# Minibinder against a bacterial EndoU nuclease domain

The target is a bacterial EndoU nuclease domain-containing protein, and the sequence shown may be one domain of it. EndoU enzymes are known for cutting RNA. The binder is a 71-residue minibinder. Both the structures and the outcomes on this page are computed: each result is a predicted change in binding, and none has been measured.

Target sequence: MVHNAGSNYSTSRVPHRTKPRIEEGNLNEGWKHIDARHVTGNHPKGSGDLFPSGTTRKQIEDAAQIVVKKGTRISDPSKRIQTFEKVIKVNGRRDLVRVIVDADDFNRVITIFPVRGGG

Starting design: YDDDDDDDDDFNWDNYDDSDDDDDSSSRSRREWVELFNEFFQELYDEFGDEMDSDEIVDKAEELADDYLRS

Predicted complex (target, then binder):
Amino acid sequence: MVHNAGSNYSTSRVPHRTKPRIEEGNLNEGWKHIDARHVTGNHPKGSGDLFPSGTTRKQIEDAAQIVVKKGTRISDPSKRIQTFEKVIKVNGRRDLVRVIVDADDFNRVITIFPVRGGG
Amino acid sequence: YDDDDDDDDDFNWDNYDDSDDDDDSSSRSRREWVELFNEFFQELYDEFGDEMDSDEIVDKAEELADDYLRS
């Protein structure tokens, strides 16, 4: 397919506001990481900033979609890794939520977390 | 088959306004921090994504951005 001058050849690259996908992943990224660092706090390397107690995977998936579709991009749009932020309410608590996706892999979510800073 | 072609434009629980932001000429240093953070994140993720979890990468990228701007 060569009619597109200047086009990319990545077949898994999607528009940056595409619905993000949270896959199972592993302890480094994806659902297992998010759950361990940001939901249960049971990650072998320690807890990160936690969503409110009782937050479910579906709530986190919905939050990721909202942040990617409606949030502020804070990454360079020419890069593969895209980062978005938005203040949203998750399970009753308002937080600035940051989502990091790999736009060359169908917007697979690397991680999502509340940016608490100290809280 | 892909159903993410659109949008939800008529229904939007985001009717709230965002908190507040005010414009400030000093916000240029925050833009620099964000650019540095994302550049460091991508570099670390590309090189160490199999060894460091994404929280470690976030923490390191923030530390590098802070160090760059602080000195």

## The site

The target's surface here is mixed. A basic patch holds His33, Arg37, His38 and Lys45, with Asn28 and Glu29 on a loop beside it. Next to these lies a strand face with greasy residues (Ile81, Ile100, Ile110, Phe113) and Arg98. At the far edge, a loop carries Ile74, Ser75, Asp76, Lys79 and Arg80.

The starting binder has a long, acidic N-terminal loop and two helices. Helix 1 lays Phe41 and Tyr45 over the greasy strands. The turn and the start of helix 2 bring Asp53, Ser54, Asp55 and Glu56 to the basic patch, and Glu62 pairs with the target's Arg98 further along. Each design below changes the running best, which is at first this starting design.

## Tyr16 to Met, Asp17 to Asn, Glu56 to Asp

With these three edits, the binder likely ranks below the running best, which stays unchanged. In the running best, Tyr16 and Asp17 sit in the N-terminal loop and only graze the target, near Lys86 to Ile88 and Arg94. Glu56, on helix 2, packs against the target's Lys45 and forms a salt bridge with it. Aspartate keeps the charge but is shorter, so it may reach Lys45 less well. The variant's own pose is too uncertain to confirm this, and the three edits are not separated.

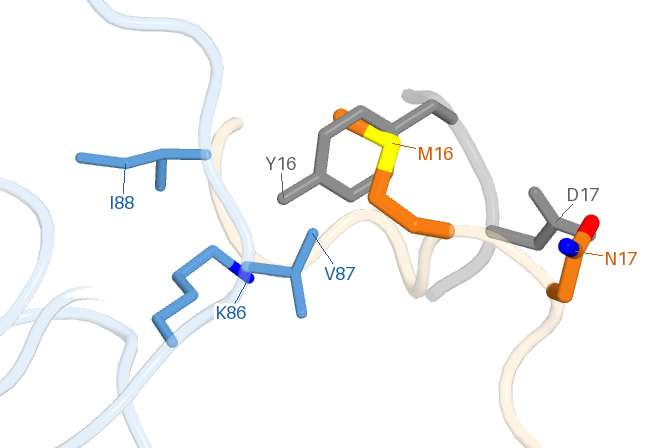
Close-up of the binder edits Tyr16 to Met and Asp17 to Asn near the target's Lys86, Val87 and Ile88, with the old side chains in gray, the new ones in orange and the target's residues in blue. The close-ups each come from a single predicted structure, whose polar contacts are dashed; some don't hold up in repeat predictions, and the text doesn't count them.

## Tyr45 to Met, Gly49 to Leu

The interaction made by this double variant is predicted to lose a great deal of strength against the running best, which is kept. Both positions are on helix 1. Tyr45 packs on the target's Glu29, Ile81 and Ile110 and hydrogen-bonds to Glu29, while Gly49 lies close to Asn28 with little contact. Methionine is greasy but has no hydroxyl or aromatic ring, which plausibly costs binding at position 45. Leucine at 49 also adds bulk, and the model gives no reliable pose to divide the blame.

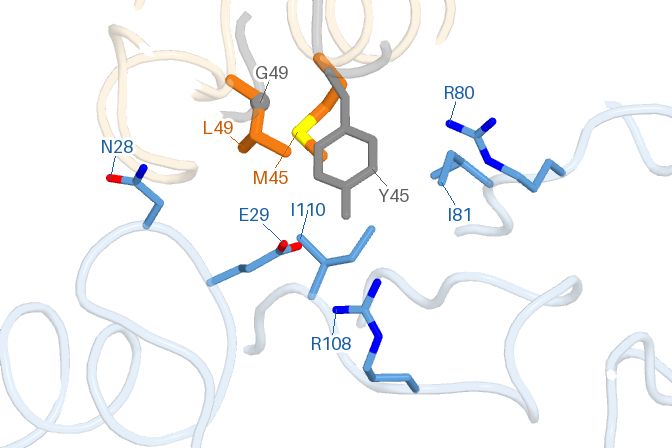
Close-up of the binder edits Tyr45 to Met and Gly49 to Leu, with the target's Asn28, Glu29, Arg80, Ile81, Arg108 and Ile110.

## Glu51 to Ser, Glu56 to Asp, Glu62 to Gln

Summary line: Glu51 to Ser, Glu56 to Asp and Glu62 to Gln, and predicted binding to the target. Direction: downward. The running best stands. Glu51, at the end of helix 1, has only slight contact with the target's Asn28 and Lys45. On helix 2, Glu56 pairs with Lys45 and Glu62 with Arg98. Glutamine is nearly the same size as glutamate but carries no charge, so the salt bridge to Arg98 cannot persist; that may be part of the loss. The new contacts are not modelled with confidence, and the edits come as a set.

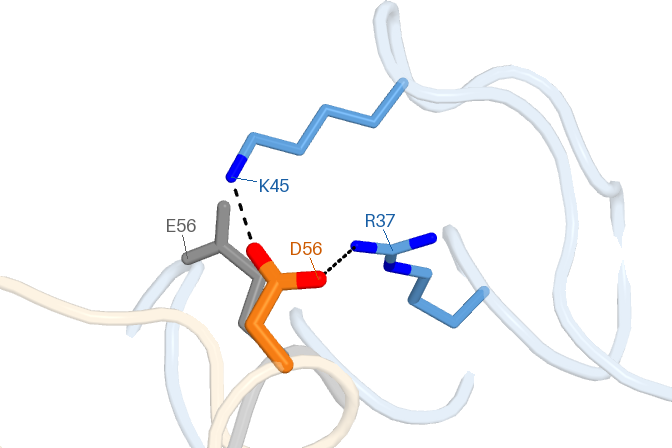
Close-up of the binder edit Glu56 to Asp, with the target's Arg37 and Lys45.

## Asp14 to Gln, Tyr45 to Asn

Scoring of this pair against the target places it, by prediction, below the running best, which is retained. Asp14 is in the N-terminal loop and has no lasting contact with the target. Tyr45 is the helix 1 residue that covers the target's Ile81 and Ile110 and hydrogen-bonds to Glu29. Asparagine is small and polar, so it likely covers those isoleucines poorly. The variant's pose is unreliable, so this remains an inference.

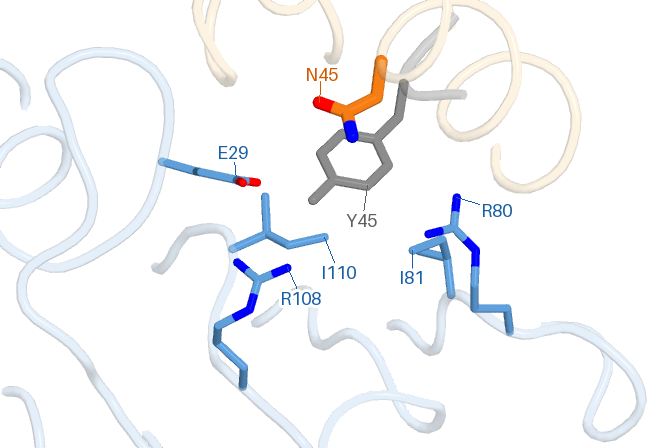
Close-up of the binder edit Tyr45 to Asn, with the target's Glu29, Arg80, Ile81, Arg108 and Ile110.

## Val34 to Arg, Asn38 to Ala

The binder is altered by Val34 to Arg and Asn38 to Ala, and its predicted grip on the target is thereby tightened. This design becomes the running best. Both residues are on helix 1, facing the target's edge loop. Arg34 still packs on Ile74, as Val34 did. Asn38 had hydrogen bonds to the backbone of Ile74 and to Thr83; Ala38 gives up both and keeps only its packing on Ser75. Elsewhere, the binder's Ser54 loses a hydrogen bond to the target's His33. On balance contacts are lost, so they do not explain the gain.

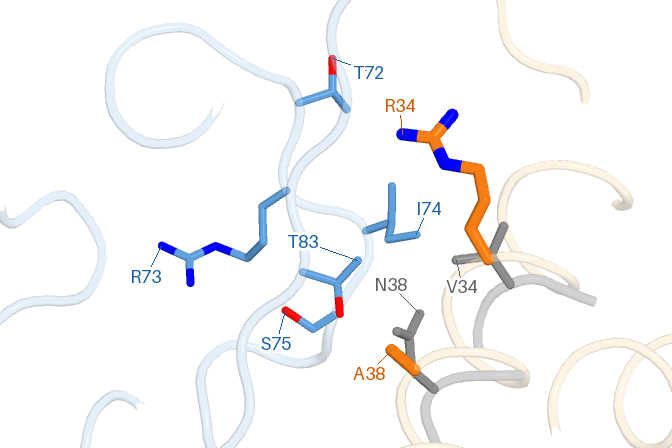
Close-up of the binder edits Val34 to Arg and Asn38 to Ala, with the target's Thr72, Arg73, Ile74, Ser75 and Thr83.

## Tyr1 to His, Ala38 to Gln, Gln42 to Leu

With these edits, the binder likely ranks far below the running best, which carries on unchanged. Tyr1, at the start of the loop, has no steady contact with the target. On helix 1, Ala38 packs on the target's Ser75, and Gln42 packs on Lys79 and Ile81 while its side chain hydrogen-bonds to the backbone of Arg80 and Ile81. Leucine cannot form those hydrogen bonds, and Gln38 is much larger than alanine. Either could contribute, but no dependable pose shows which matters.

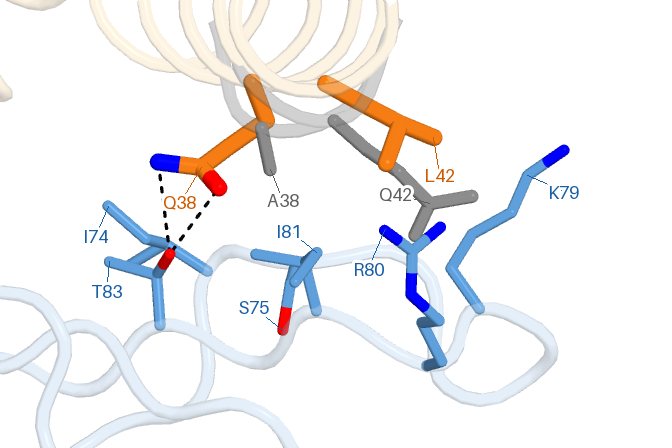
Close-up of the binder edits Ala38 to Gln and Gln42 to Leu, with the target's Ile74, Ser75, Lys79, Arg80, Ile81 and Thr83.

## Tyr16 to Leu, Arg34 to Asn

The interaction made by this variant is predicted to keep about the strength of the running best, which is not replaced. Tyr16, in the N-terminal loop, packs on the target's Lys70; Leu16 loses that contact. On helix 1, Asn34 packs on Ile74 just as Arg34 does. The whole pose shifts somewhat. The contact to Lys70 perhaps contributes little, though two edits made together could also offset each other.

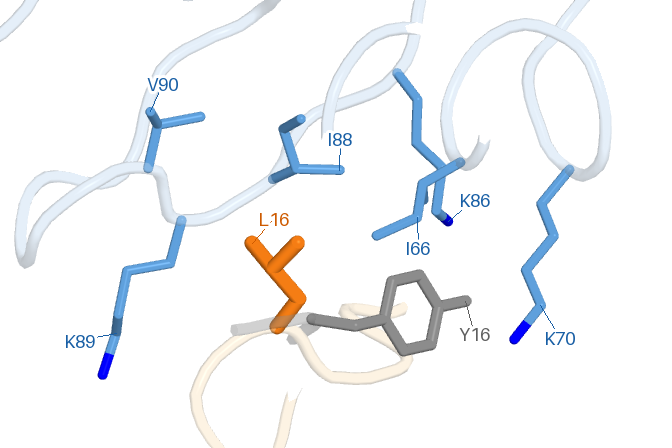
Close-up of the binder edit Tyr16 to Leu, with the target's Ile66, Lys70, Lys86, Ile88, Lys89 and Val90.

## Glu35 to Arg, Leu44 to Ile, Asp55 to Thr

Summary line: Glu35 to Arg, Leu44 to Ile and Asp55 to Thr, and predicted binding to the target. Direction: upward. The triple variant becomes the running best. On helix 1, residue 35 merely skims the target's Ile74 before and after, and residue 44 touches nothing on the target in either form. At the start of helix 2, Asp55 forms a salt bridge with Arg37 and a hydrogen bond to His38. Thr55 gives up the salt bridge but hydrogen-bonds to both His33 and His38 and still packs on Arg37. That retained polarity may be why the lost charge is tolerated. Nothing isolates the source of the gain, and the pose shifts as well.

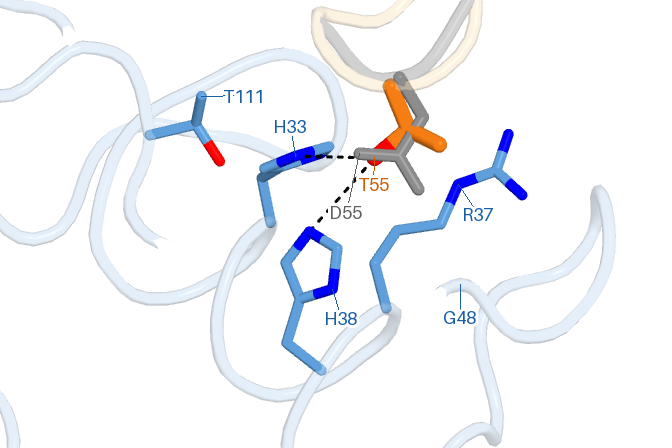
Close-up of the binder edit Asp55 to Thr, with the target's His33, Arg37, His38, Gly48 and Thr111.

## Phe11 to Ser, Glu62 to Leu

Scoring of this pair against the target places it, by prediction, below the running best, which is kept. Phe11 lies in the N-terminal loop and has no steady contact, and neither does Ser11. On helix 2, Glu62 forms a salt bridge with the target's Arg98, whereas Leu62 hardly meets it. An uncharged side chain cannot pair with arginine, a likely part of the loss. The shifted pose also drops Trp13's packing on Lys70 and Asp53's hydrogen bond to His43.

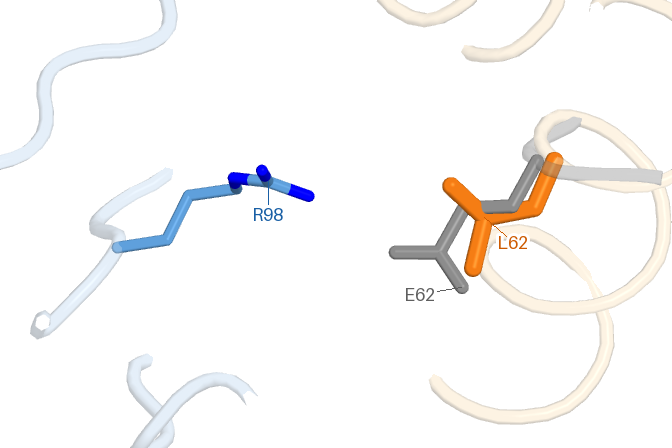
Close-up of the binder edit Glu62 to Leu, with the target's Arg98.

## Asp10 to Glu, Ser54 to Lys

The binder is altered by Asp10 to Glu and Ser54 to Lys, and its predicted grip on the target is thereby greatly loosened. The running best remains. Residue 10, in the loop, makes no lasting contact in either form. Ser54 opens helix 2, with a backbone-to-backbone hydrogen bond to the target's Asn28 and side-chain hydrogen bonds to Asn28's backbone and to His33. Lys54 keeps the first, loses the others, and gains a salt bridge with Glu29. Meanwhile the binder's Phe41 loses its packing on Ile110, and Tyr45 its hydrogen bond to Glu29. The longer side chain probably disturbs this close-packed spot more than its new salt bridge repays.

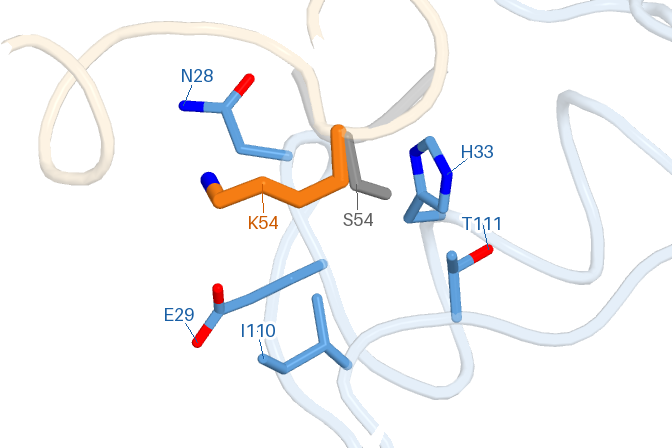
Close-up of the binder edit Ser54 to Lys, with the target's Asn28, Glu29, His33, Ile110 and Thr111.

## Phe41 to Leu, Glu56 to Leu

With both edits, the binder likely ranks far below the running best, which is unchanged. Phe41, on helix 1, packs on the target's Ile81, Ile100 and Ile110, at the heart of the greasy face. Glu56, on helix 2, pairs with Lys45. Leucine is smaller than phenylalanine at 41 and has no charge to offer at 56, so both edits plausibly hurt. Their shares cannot be told apart, and the variant's pose is not trustworthy.

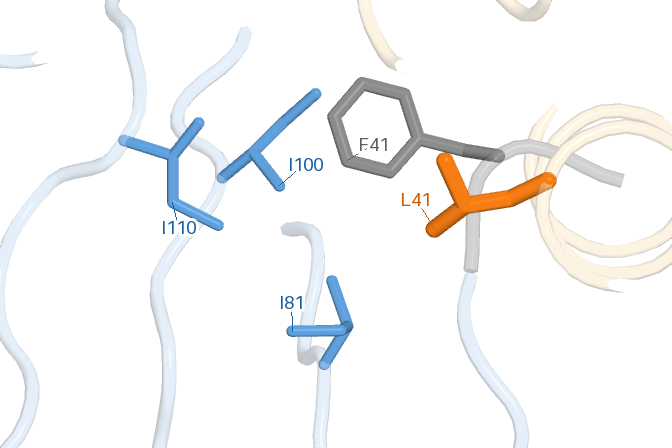
Close-up of the binder edit Phe41 to Leu, with the target's Ile81, Ile100 and Ile110.

## Asp53 to Tyr, Ser54 to Tyr

The interaction made by this double variant is predicted to lose much of its strength against the running best, which holds its place. Asp53, in the turn before helix 2, forms a salt bridge with the target's Arg37, hydrogen-bonds to His43 and packs on Asn28, His33 and His43. Ser54 sits beside it, against Asn28, His33 and Thr111. Two tyrosines remove a negative charge from the basic patch and add considerable bulk, a likely reason for the drop. No confident contacts are available for either new residue.

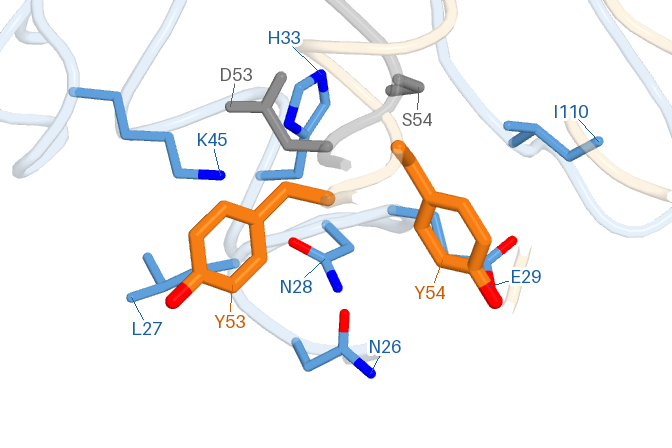
Close-up of the binder edits Asp53 to Tyr and Ser54 to Tyr, with the target's Asn26, Leu27, Asn28, Glu29, His33, Lys45 and Ile110.

## Gln42 to Ser, Ser54 to Ala

Summary line: Gln42 to Ser and Ser54 to Ala, and predicted binding to the target. Direction: upward. This design is the new running best. On helix 1, Ser42 still packs on the target's Ile81 but lacks Gln42's hydrogen bonds to the backbone of Arg80 and Ile81. On helix 2, Ala54 keeps the backbone-to-backbone hydrogen bond with Asn28 and packs on His33 and Thr111, without serine's side-chain hydrogen bonds. As the pose shifts, Ala38 gains packing on Ile74, while backbone hydrogen bonds from Asp50 to Asn28 and from Glu51 to Lys45 disappear. A small residue seems to suit position 54, but the contacts do not account for the improvement.

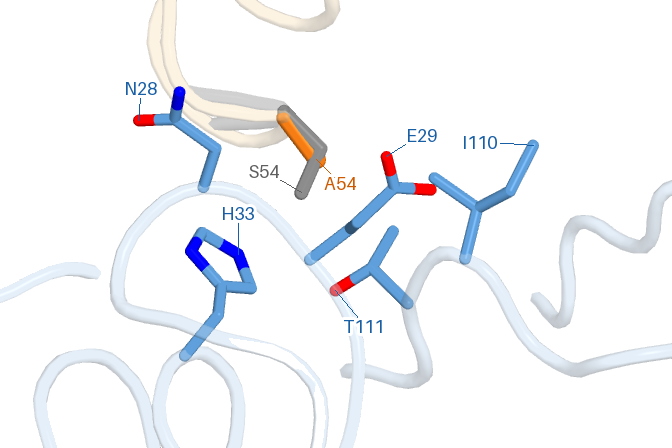
Close-up of the binder edit Ser54 to Ala, with the target's Asn28, Glu29, His33, Ile110 and Thr111.

## Trp13 to Thr, Glu39 to Asp

Scoring of this pair against the target places it, by prediction, above the running best, so it takes over that role. Neither Trp13, in the N-terminal loop, nor Glu39, on helix 1, has a steady contact in the design being edited. Thr13 has none either, and Asp39 ends up near the target's Asp76, a like charge that should not help. The pose shifts, and the contacts leave the gain unexplained.

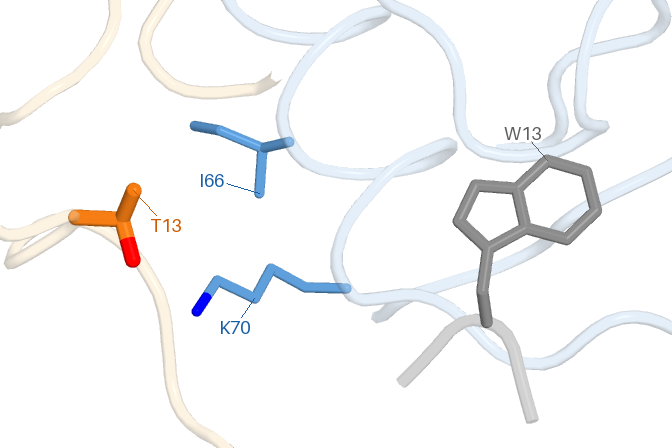
Close-up of the binder edit Trp13 to Thr, with the target's Ile66 and Lys70.

## Arg34 to Glu, Phe48 to Tyr

The binder is altered by Arg34 to Glu and Phe48 to Tyr, and its predicted grip on the target is thereby kept about as it was. The running best is not replaced. On helix 1, Arg34 packs on the target's Ile74 and forms a salt bridge with Glu85. Glu34 keeps the packing but puts a like charge near Glu85. Residue 48, further along the helix, has no lasting contact in either form. The salt bridge to Glu85 perhaps adds little, unless the second edit masks a loss.

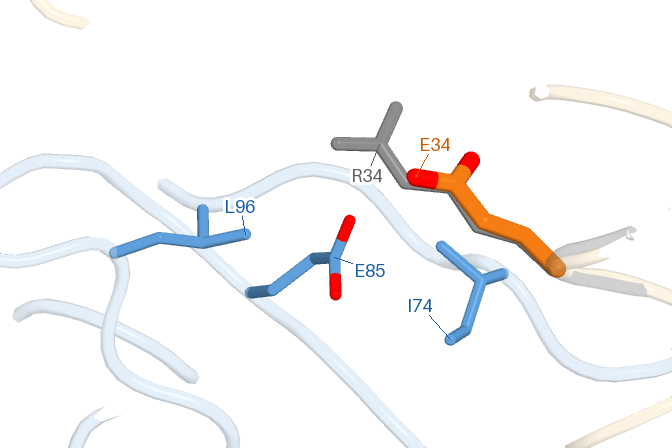
Close-up of the binder edit Arg34 to Glu, with the target's Ile74, Glu85 and Leu96.

## Asp14 to Arg, Thr55 to Asp

With these edits, the binder likely ranks alongside the running best, which is retained. Residue 14, in the loop, has no steady contact before or after. At the start of helix 2, Asp55 keeps threonine's hydrogen bonds to the target's His33 and His38 and restores the salt bridge with Arg37. Tyr45 also gains a hydrogen bond to Arg108, and Asp53 one to His33. These extra contacts bring no predicted gain, perhaps because either side chain can satisfy the histidines.

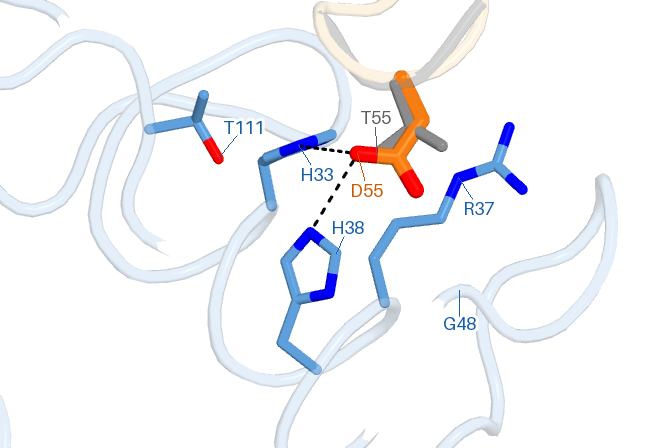
Close-up of the binder edit Thr55 to Asp, with the target's His33, Arg37, His38, Gly48 and Thr111.

## Ala38 to Gln, Gly49 to Asp

The interaction made by this double variant is predicted to lose a great deal of strength against the running best, which stays in place. On helix 1, Ala38 packs on the target's Ile74 and Ser75. Gln38 leaves Ile74 but gains hydrogen bonds to the backbone of Ile81 and to Thr83. Near the end of the helix, Asp49 brings a negative charge close to the target's Glu29, where Gly49 only brushed Asn28. Repulsion there may contribute, but the larger residue at 38 is not ruled out.

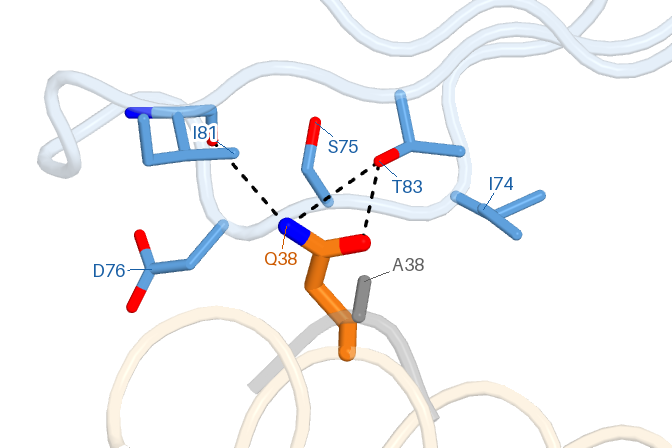
Close-up of the binder edit Ala38 to Gln, with the target's Ile74, Ser75, Asp76, Ile81 and Thr83.

## The overall best

The overall best is the design that gained Trp13 to Thr and Glu39 to Asp. It also carries Val34 to Arg, Glu35 to Arg, Asn38 to Ala, Gln42 to Ser, Leu44 to Ile, Ser54 to Ala and Asp55 to Thr. It is predicted to bind far better than the starting design, and its interface is modelled with confidence.

Final design: YDDDDDDDDDFNTDNYDDSDDDDDSSSRSRREWRRLFADFFSEIYDEFGDEMDATEIVDKAEELADDYLRS

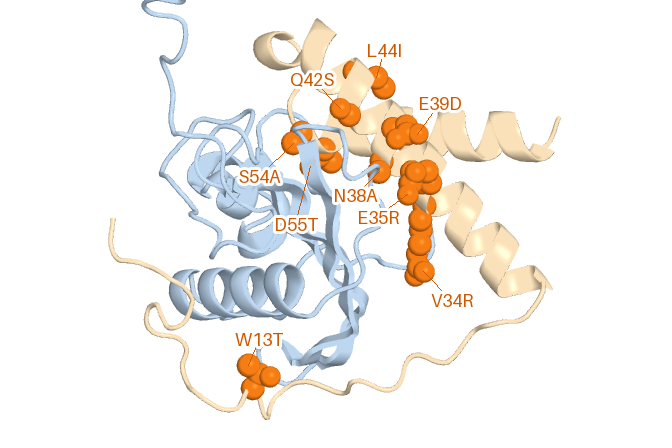
The whole final complex, with the target in pale blue, the binder in pale orange and the side chains that differ from the starting design as orange spheres.

## What this target wants from a binder

The predictions favor an aromatic core on helix 1. Phe41 and Tyr45 cover the target's greasy strands, and every design that replaces either ranks lower, though always with another edit alongside. Around that core, they favor acids matched to the target's basic residues: Asp53 for Arg37, Glu56 for Lys45 and Glu62 for Arg98. At 56, even the shorter aspartate appears only in weaker designs, and at 62 neither glutamine nor leucine serves. These losses also come from combined edits.

Small residues look best where the helices come close to the target. Alanine at 38 and 54 appears in the improved designs, while glutamine at 38 and lysine or tyrosine at 54 appear in much weaker ones. Gly49 is best left alone, since leucine and aspartate there both accompany large predicted losses.

Other positions are more forgiving. Position 55 accepts threonine or aspartate, and position 34 tolerates arginine, asparagine or glutamate with little predicted difference. Serine at 42 is part of an improved design, and leucine there part of a much weaker one. The main things to avoid are bulk at the tight positions and the loss of negative charge facing the basic patch. Counting hydrogen bonds is a poor guide here, as several predicted gains come with fewer of them.